The target was a NusG-like N-terminal domain-containing protein from Ruminococcus.

Target sequence: MMYVIQTKAGCELSAGDLLKRKGFNIKVPEKLMYIRRGGMWKLEKHLIFTRYIFLDIDDVKPEAYYRIKNSDGVINFIGGGNPQLMHEHEIGYINWLWNNGKPIEPSRIRVTIDNDIMILSGILKKFATEINVRQRRAKIKIPICGVYKNVTLPIEII

Starting binder: NLLDESLPRVVIVYLIGGDVTVQVVRIINIHDPSDVRIFLVVRHGAEVLSRTELDPNNIDPEEALQILKDAAADYGVSEDDLREIVEEEFN

Folding the sequences together gives this model.
Amino acid sequence: MMYVIQTKAGCELSAGDLLKRKGFNIKVPEKLMYIRRGGMWKLEKHLIFTRYIFLDIDDVKPEAYYRIKNSDGVINFIGGGNPQLMHEHEIGYINWLWNNGKPIEPSRIRVTIDNDIMILSGILKKFATEINVRQRRAKIKIPICGVYKNVTLPIEII
Amino acid sequence: NLLDESLPRVVIVYLIGGDVTVQVVRIINIHDPSDVRIFLVVRHGAEVLSRTELDPNNIDPEEALQILKDAAADYGVSEDDLREIVEEEFN
């Protein structure tokens, strides 16, 4: 079972670490993005979802609810005082993006001479994907508690 | 690879079983946004099974579905999956 915890902006990792130390199973999906610094390309870790962290628990009992809600950096559960359970297919997408705790690496993409796409490797093989070649970005839609979120995923054009 | 106005602006890729992909490739002229070309591309791995240009002003979803069904016929792809793609992209 999985629930969504909303955090203050910039507190996703610190709140996640705090909740893990309190014994909760928290997932904070990450990606590696190429960032240009000083004329050099460098891989940096970025969050896949800002302001959201994911709780893997069978049920949010009142004791767990208050321990989480009162933690630094936590705003509330999605659903408020009645935490909303994620749908099973939504949990599947989050688990793929969680990637067993390893940041998602850029998917390797080739634009053919005929302008179509070959996905050579990477997680984009698992999703319906909008690829903008000029912007070097891939966008997917991820449902979270029935609301679709646009998520940018890393690509490398070979 | 050249960065020019002929490069695809938007490509939507669906994986629909094994290594079969369906792509809706939109090529938009940056100097004239009304100049749009749309292609349906079906691939199996590195092999192009079908590449069909659509008229952006007159897209028939049932014709598009038939194109996809014909292209993917040998790969056991679900018609329901292909229909979902067509409905998402052209409805």
């Amino acid at each position: 079972m999985m629930y969504v915890i909303q955090t203050k902006a910039g507190c996703e990792l610190s709140a996640g670490d705090l909740l893990k130390r309190k014994g909760f199973n928290i997932k904070v999906p990450e990606k590696l993005m190429y960032i240009r610094r000083g004329g050099m390309w460098k891989l940096e870790k970025h969050l896949i979802f800002t302001r959201y962290i994911f709780l893997d628990i069978d049920d949010v009992k009142p004791e767990a609810y208050y321990r989480i809600k009162n933690s630094d950096g936590v705003i509330n559960f999605i659903g408020g005082g009645n935490p909303q359970l994620m749908h099973e297919h939504e949990i599947g997408y989050i688990n793929w993006l969680w990637n067993n705790g390893k940041p998602i690496e850029p998917s390797r993409i080739r634009v053919t001479i005929d302008n179509d796409i070959m996905i050579l490797s990477g997680i984009l093989k698992k999703f319906a994907t909008e690829i903008n070649v000029r912007q070097r970005r891939a966008k997917i839609k991820i449902p979270i508690c029935g609301v679709y979120k646009n998520v940018t995923l890393p690509i490398e054009i070979i | 690879n050249l960065l020019d106005e002929s490069l695809p602006r938007v490509v939507i890729v669906y994986l629909i079983g094994g290594d079969v992909t369906v792509q809706v490739v939109r090529i938009i002229n940056i100097h004239d946004p009304s100049d749009v070309r749309i292609f349906l591309v079906v691939r199996h791995g590195a092999e192009v099974l079908s590449r069909t240009e659509l008229d952006p002003n007159n897209i028939d979803p049932e014709e598009a579905l038939q194109i996809l069904k014909d292209a993917a016929a040998d790969y056991g792809v679900s018609e329901d999956d292909l229909r979902e793609i067509v409905e998402e992209e052209f409805n």

All structures and binding effects described here were predicted by computation and would need testing in the laboratory.

The first mutant, I27->E, sent computed binding sharply down from that of the starting design, which remained the incumbent. In the binder's second strand, I27 had rested against target N115, whereas the mutant could not be placed reliably on the target. A charged side chain may be poorly tolerated at this contact.

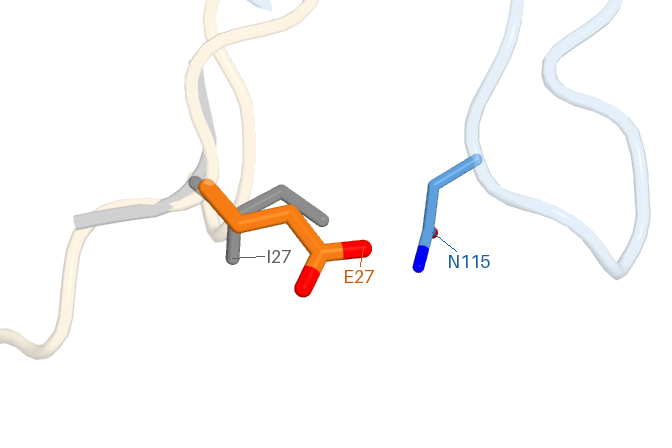
I27->E near target N115, overlaid on the earlier pose, with the old side chain gray, the new one orange and target residues blue. Throughout, dashed lines are the polar contacts of just the one model drawn; the discussion ignores those that don't recur across predictions.

With R9->L, computed binding went up, and this mutant became the incumbent. The first-strand arginine had only grazed target I131, N132 and V133. Leucine lay against N115 and V133 and formed a backbone hydrogen bond with V133. Removing a positive charge near target R134 may also have helped.

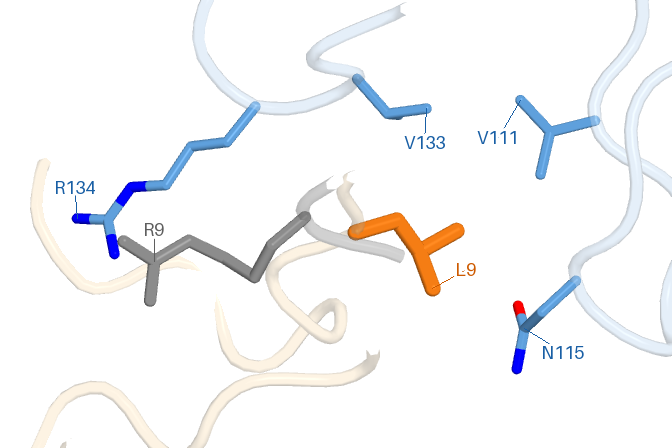
R9->L with target V111, N115, V133 and R134.

V11->F lowered computed binding and was dropped. The ring kept valine's contact with target I117 and backbone bond to I131, and also reached N115, D116 and V133. However, binder L9, V10 and V25 lost packing against V133, E130 and D116, respectively, suggesting that the added bulk displaced its neighbors.

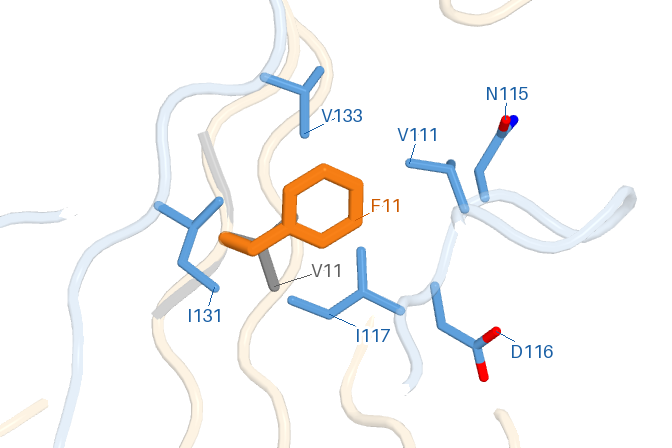
V11->F with target V111, N115, D116, I117, I131 and V133.

L2->I left computed binding essentially unchanged, and the incumbent stood. Neither side chain, in the binder's N-terminal loop, made lasting contact with the target.

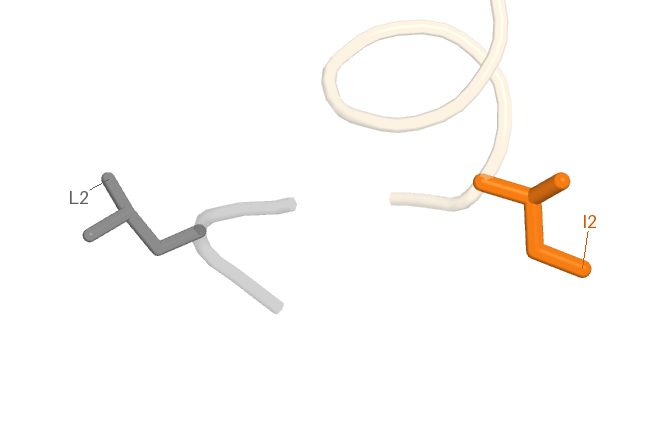
L2->I, with the old binder overlaid on the new pose and no target residue close enough to draw.

Computed binding also held level with L2->V, which was not adopted. The smaller valine likewise found no stable partner on the target.

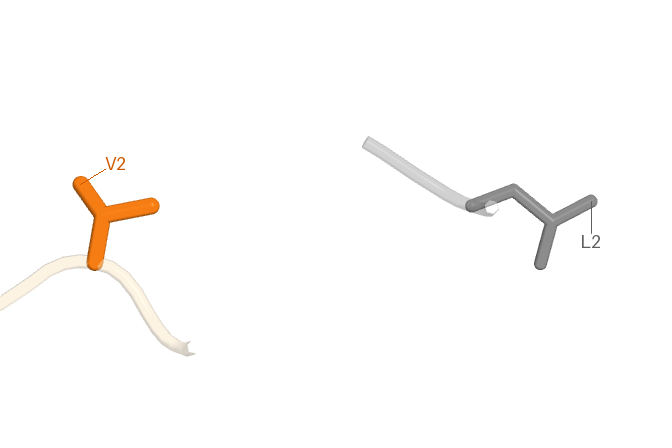
L2->V, with the old binder superimposed on the new pose and no target residue in range.

The L9->D mutant matched the incumbent in computed binding, so leucine stayed. Aspartate gave up the contacts with target N115 and V133 but formed a salt bridge with R134, while binder S6 and L7 gained hydrogen bonds to N115 and R134. The two arrangements appeared to be worth about the same.

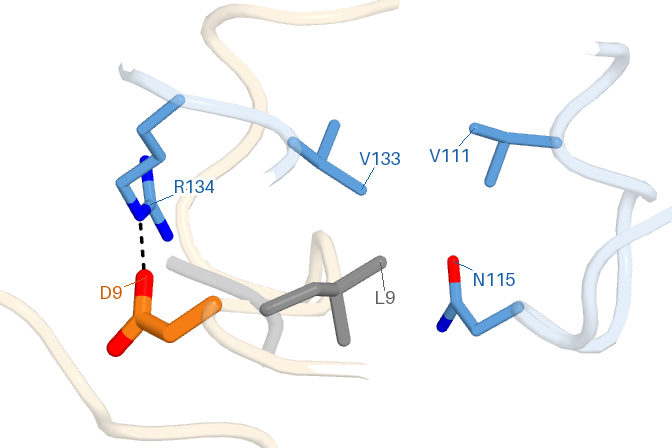
L9->D with target V111, N115, V133 and R134.

Computed binding fell steeply with V25->H, and the replacement was discarded. The second-strand valine had sat against target D116, and histidine yielded no dependable model of the complex. Its larger, polar ring may not have fitted the space.

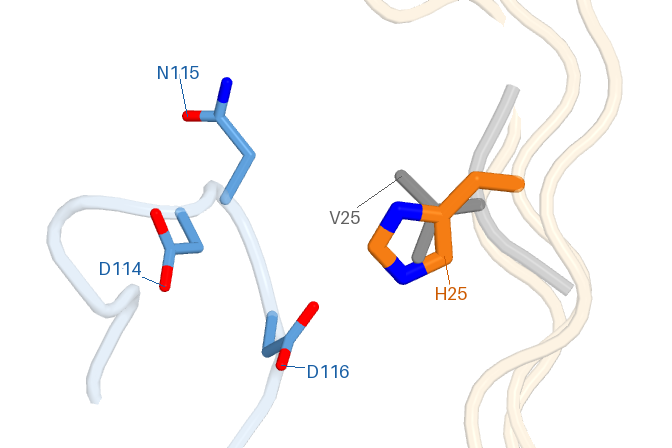
V25->H with target D114, N115 and D116.

V41->L caused a large drop in computed binding and was set aside. V41, in the third strand, had also touched target D116, and the mutant's binding position was uncertain. Since leucine is similarly hydrophobic, size or shape was the likelier cause.

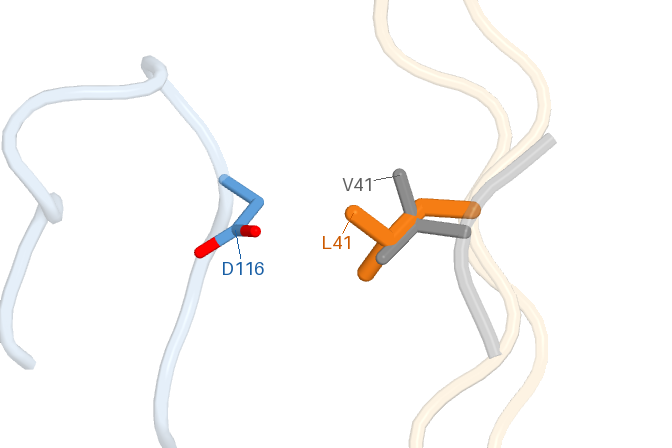
V41->L with target D116.

P8->D raised computed binding substantially, giving a new incumbent that also carried L9. Proline, in the first strand, had only brushed target R134, whereas aspartate formed a salt bridge with it. Binder V13 also gained packing against T129. The charge pairing probably accounted for much of the improvement.

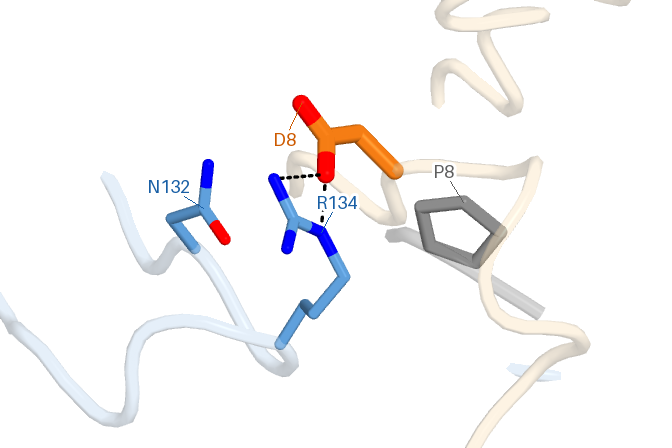
P8->D with target N132 and R134.

With V10->A, computed binding went down, and valine was retained. Alanine lost the contact with target E130 and made only glancing ones with I131 and N132. Binder D8 and I30 also lost their interactions with R134, so trimming this side chain may have loosened the surrounding interface.

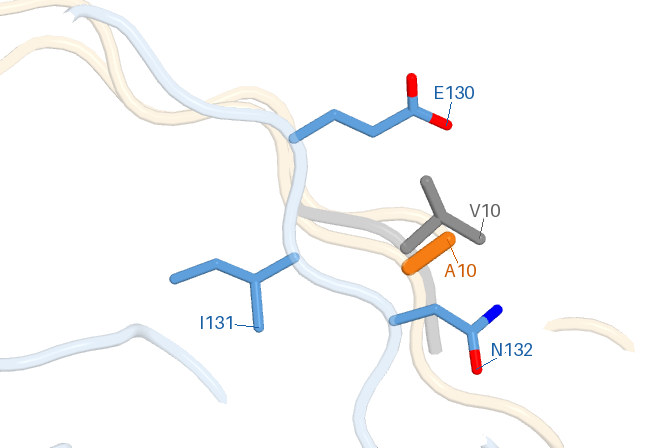
V10->A with target E130, I131 and N132.

Q23->G drove computed binding far down and was not kept. The second-strand glutamine had both leaned against target I117 and hydrogen-bonded to its backbone. Glycine did neither, and its flexibility may also have weakened the strand.

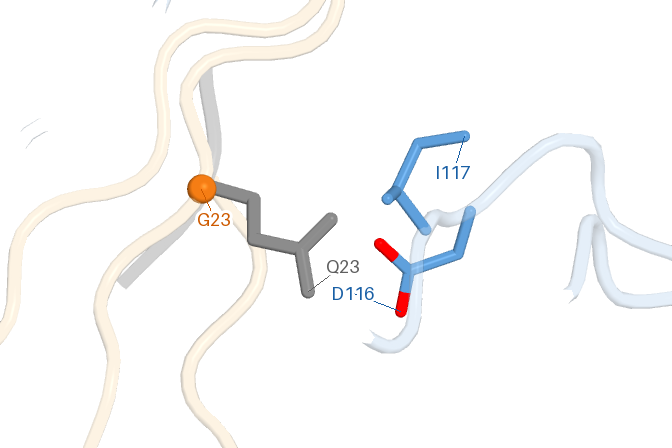
Q23->G with target D116 and I117.

A large fall in computed binding followed R51->V, leaving the incumbent in place. In the fourth strand, arginine had contacted target D114 and donated a hydrogen bond to its backbone. Valine preserved only the contact, which suggested that the bond, and perhaps the positive charge beside an acidic residue, mattered more than packing.

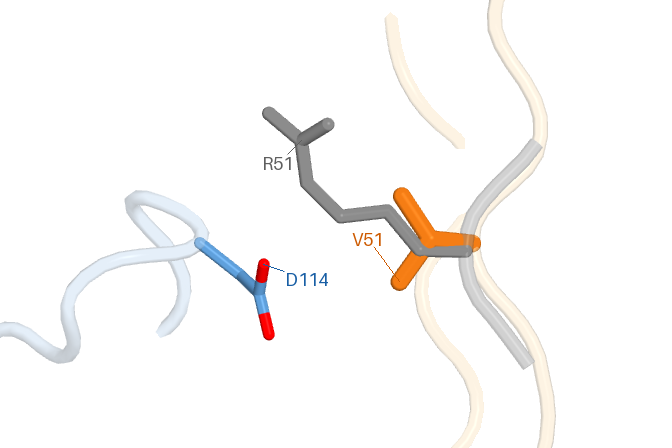
R51->V with target D114.

R43->Y reduced computed binding and was rejected. The third-strand arginine had formed a salt bridge with target D116 and lain against M118; tyrosine instead touched and hydrogen-bonded to D116. Binder R51 gained salt bridges with D114 and D116 but lost its bond to the D114 backbone, and V25 lost its packing. The rearrangement apparently did not repay these losses.

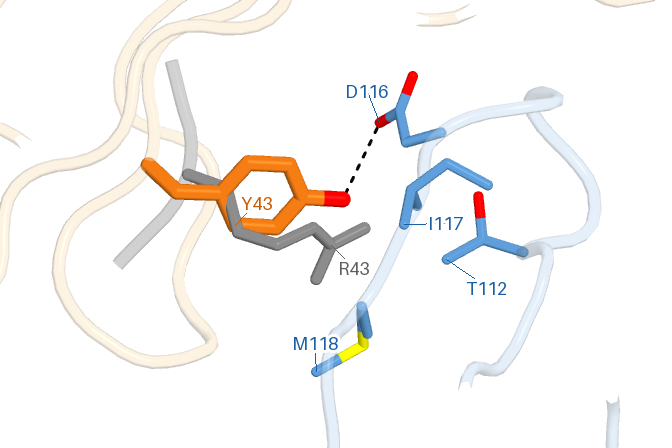
R43->Y with target T112, D116, I117 and M118.

V13->I made no appreciable difference to computed binding, so valine remained. Isoleucine kept the contact with target I117 and the backbone bond to T129, while trading packing against T129 for I119. This first-strand site seemed to accept either branched side chain.

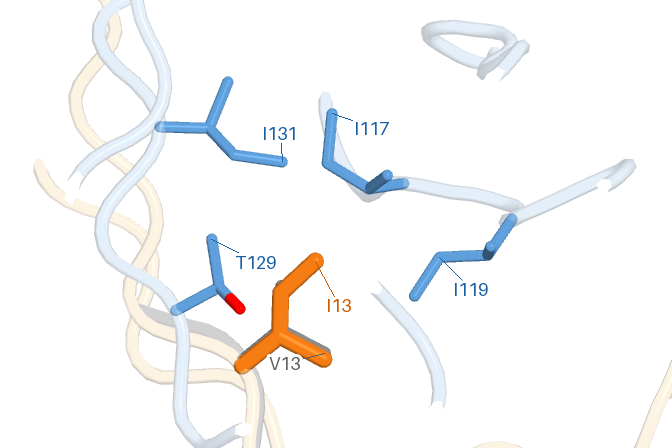
V13->I with target I117, I119, T129 and I131.

Computed binding stayed about the same with L2->F, and the incumbent was unchanged. Like the aliphatic residues tried in this loop position, the aromatic ring did not settle on the target.

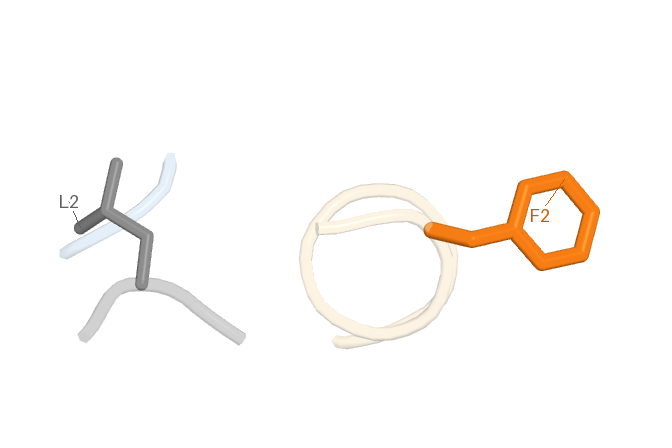
L2->F, with the old binder overlaid on the new pose and no target residue near enough to show.

E5->A was neutral for computed binding and was not carried forward. The loop glutamate had only skimmed target R134, and alanine made no persistent contact. Binder V13 and I30 lost packing against T129 and R134 at no evident cost.

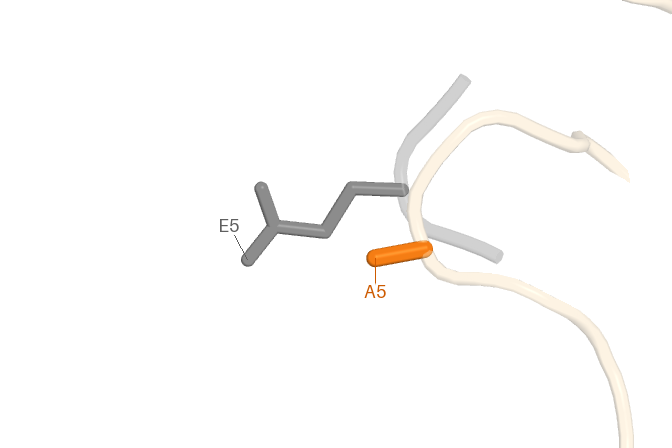
E5->A, with no target residue close enough to draw.

V41->Y took computed binding down markedly, and valine was again kept. Tyrosine still touched target D116 and added packing and a hydrogen bond to the backbone of D114. However, binder R51 lost its own bond to that backbone, and V25 lost contact with N115. As with leucine, the larger residue probably crowded the site.

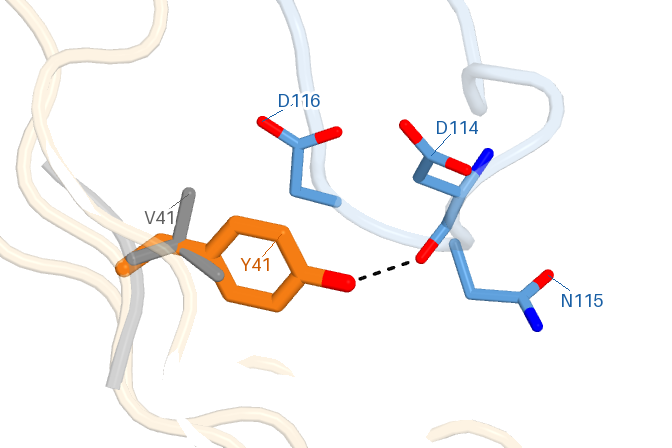
V41->Y with target D114, N115 and D116.

L15->P moved computed binding up, and the mutant replaced the incumbent. In the first strand, leucine had contacted target K125, K126 and F127, while proline touched only K125 and F127. Binder Y14 gained packing against A128, and V13 lost it against T129. These contacts did not clearly explain the gain, though proline may have stiffened the backbone in a suitable shape.

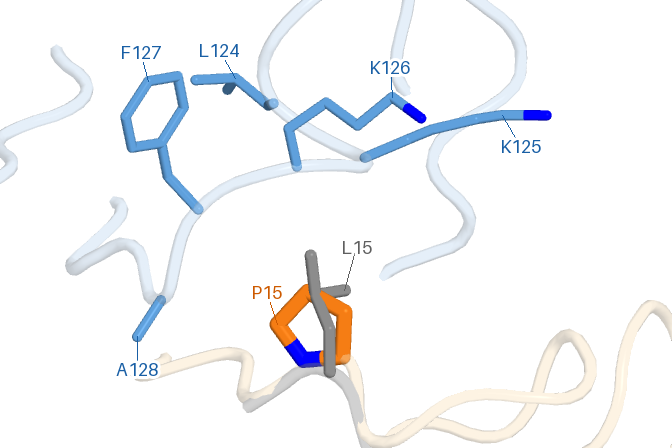
L15->P with target L124, K125, K126, F127 and A128.

The best design combined P8->D, R9->L and L15->P. Its computed binding was far above that of the starting binder, and its interface was predicted with confidence.

Final binder: NLLDESLDLVVIVYPIGGDVTVQVVRIINIHDPSDVRIFLVVRHGAEVLSRTELDPNNIDPEEALQILKDAAADYGVSEDDLREIVEEEFN

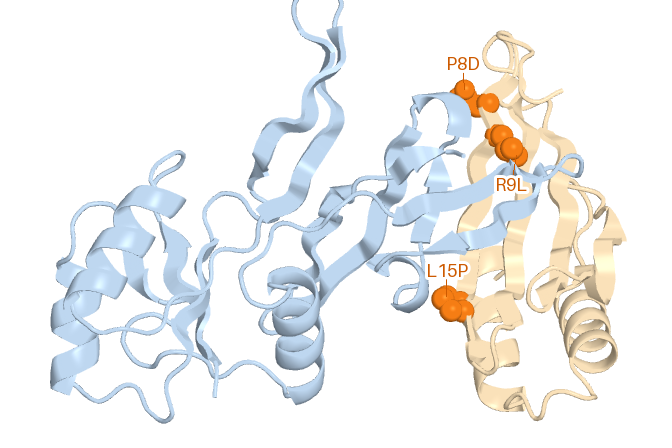
The final complex, with the target pale blue, the binder pale orange and the side chains that differ from the start as orange spheres.

Overall, the predictions favored a binder whose first strand paired with the target through backbone hydrogen bonds from positions 9, 11 and 13 to target V133, I131 and T129. Along that strand, they favored aspartate at 8 opposite target R134, valine at 10 and 11, valine or isoleucine at 13, and proline at 15. Leucine and aspartate both outperformed arginine at 9, although aspartate there was tested only before D8 was introduced.

Around target D114 to M118, the models preferred long polar side chains: binder Q23 and R51 bonding to the backbones of target I117 and D114, and binder R43 pairing with target D116. Beside these, they favored compact valines at 25 and 41 and isoleucine at 27. The changes predicted to weaken binding were added bulk at 11, 25 or 41, a negative charge at 27, truncation at 10 or 23, and loss of arginine at 43 or 51. The replacements tried at loop positions 2 and 5 made little difference.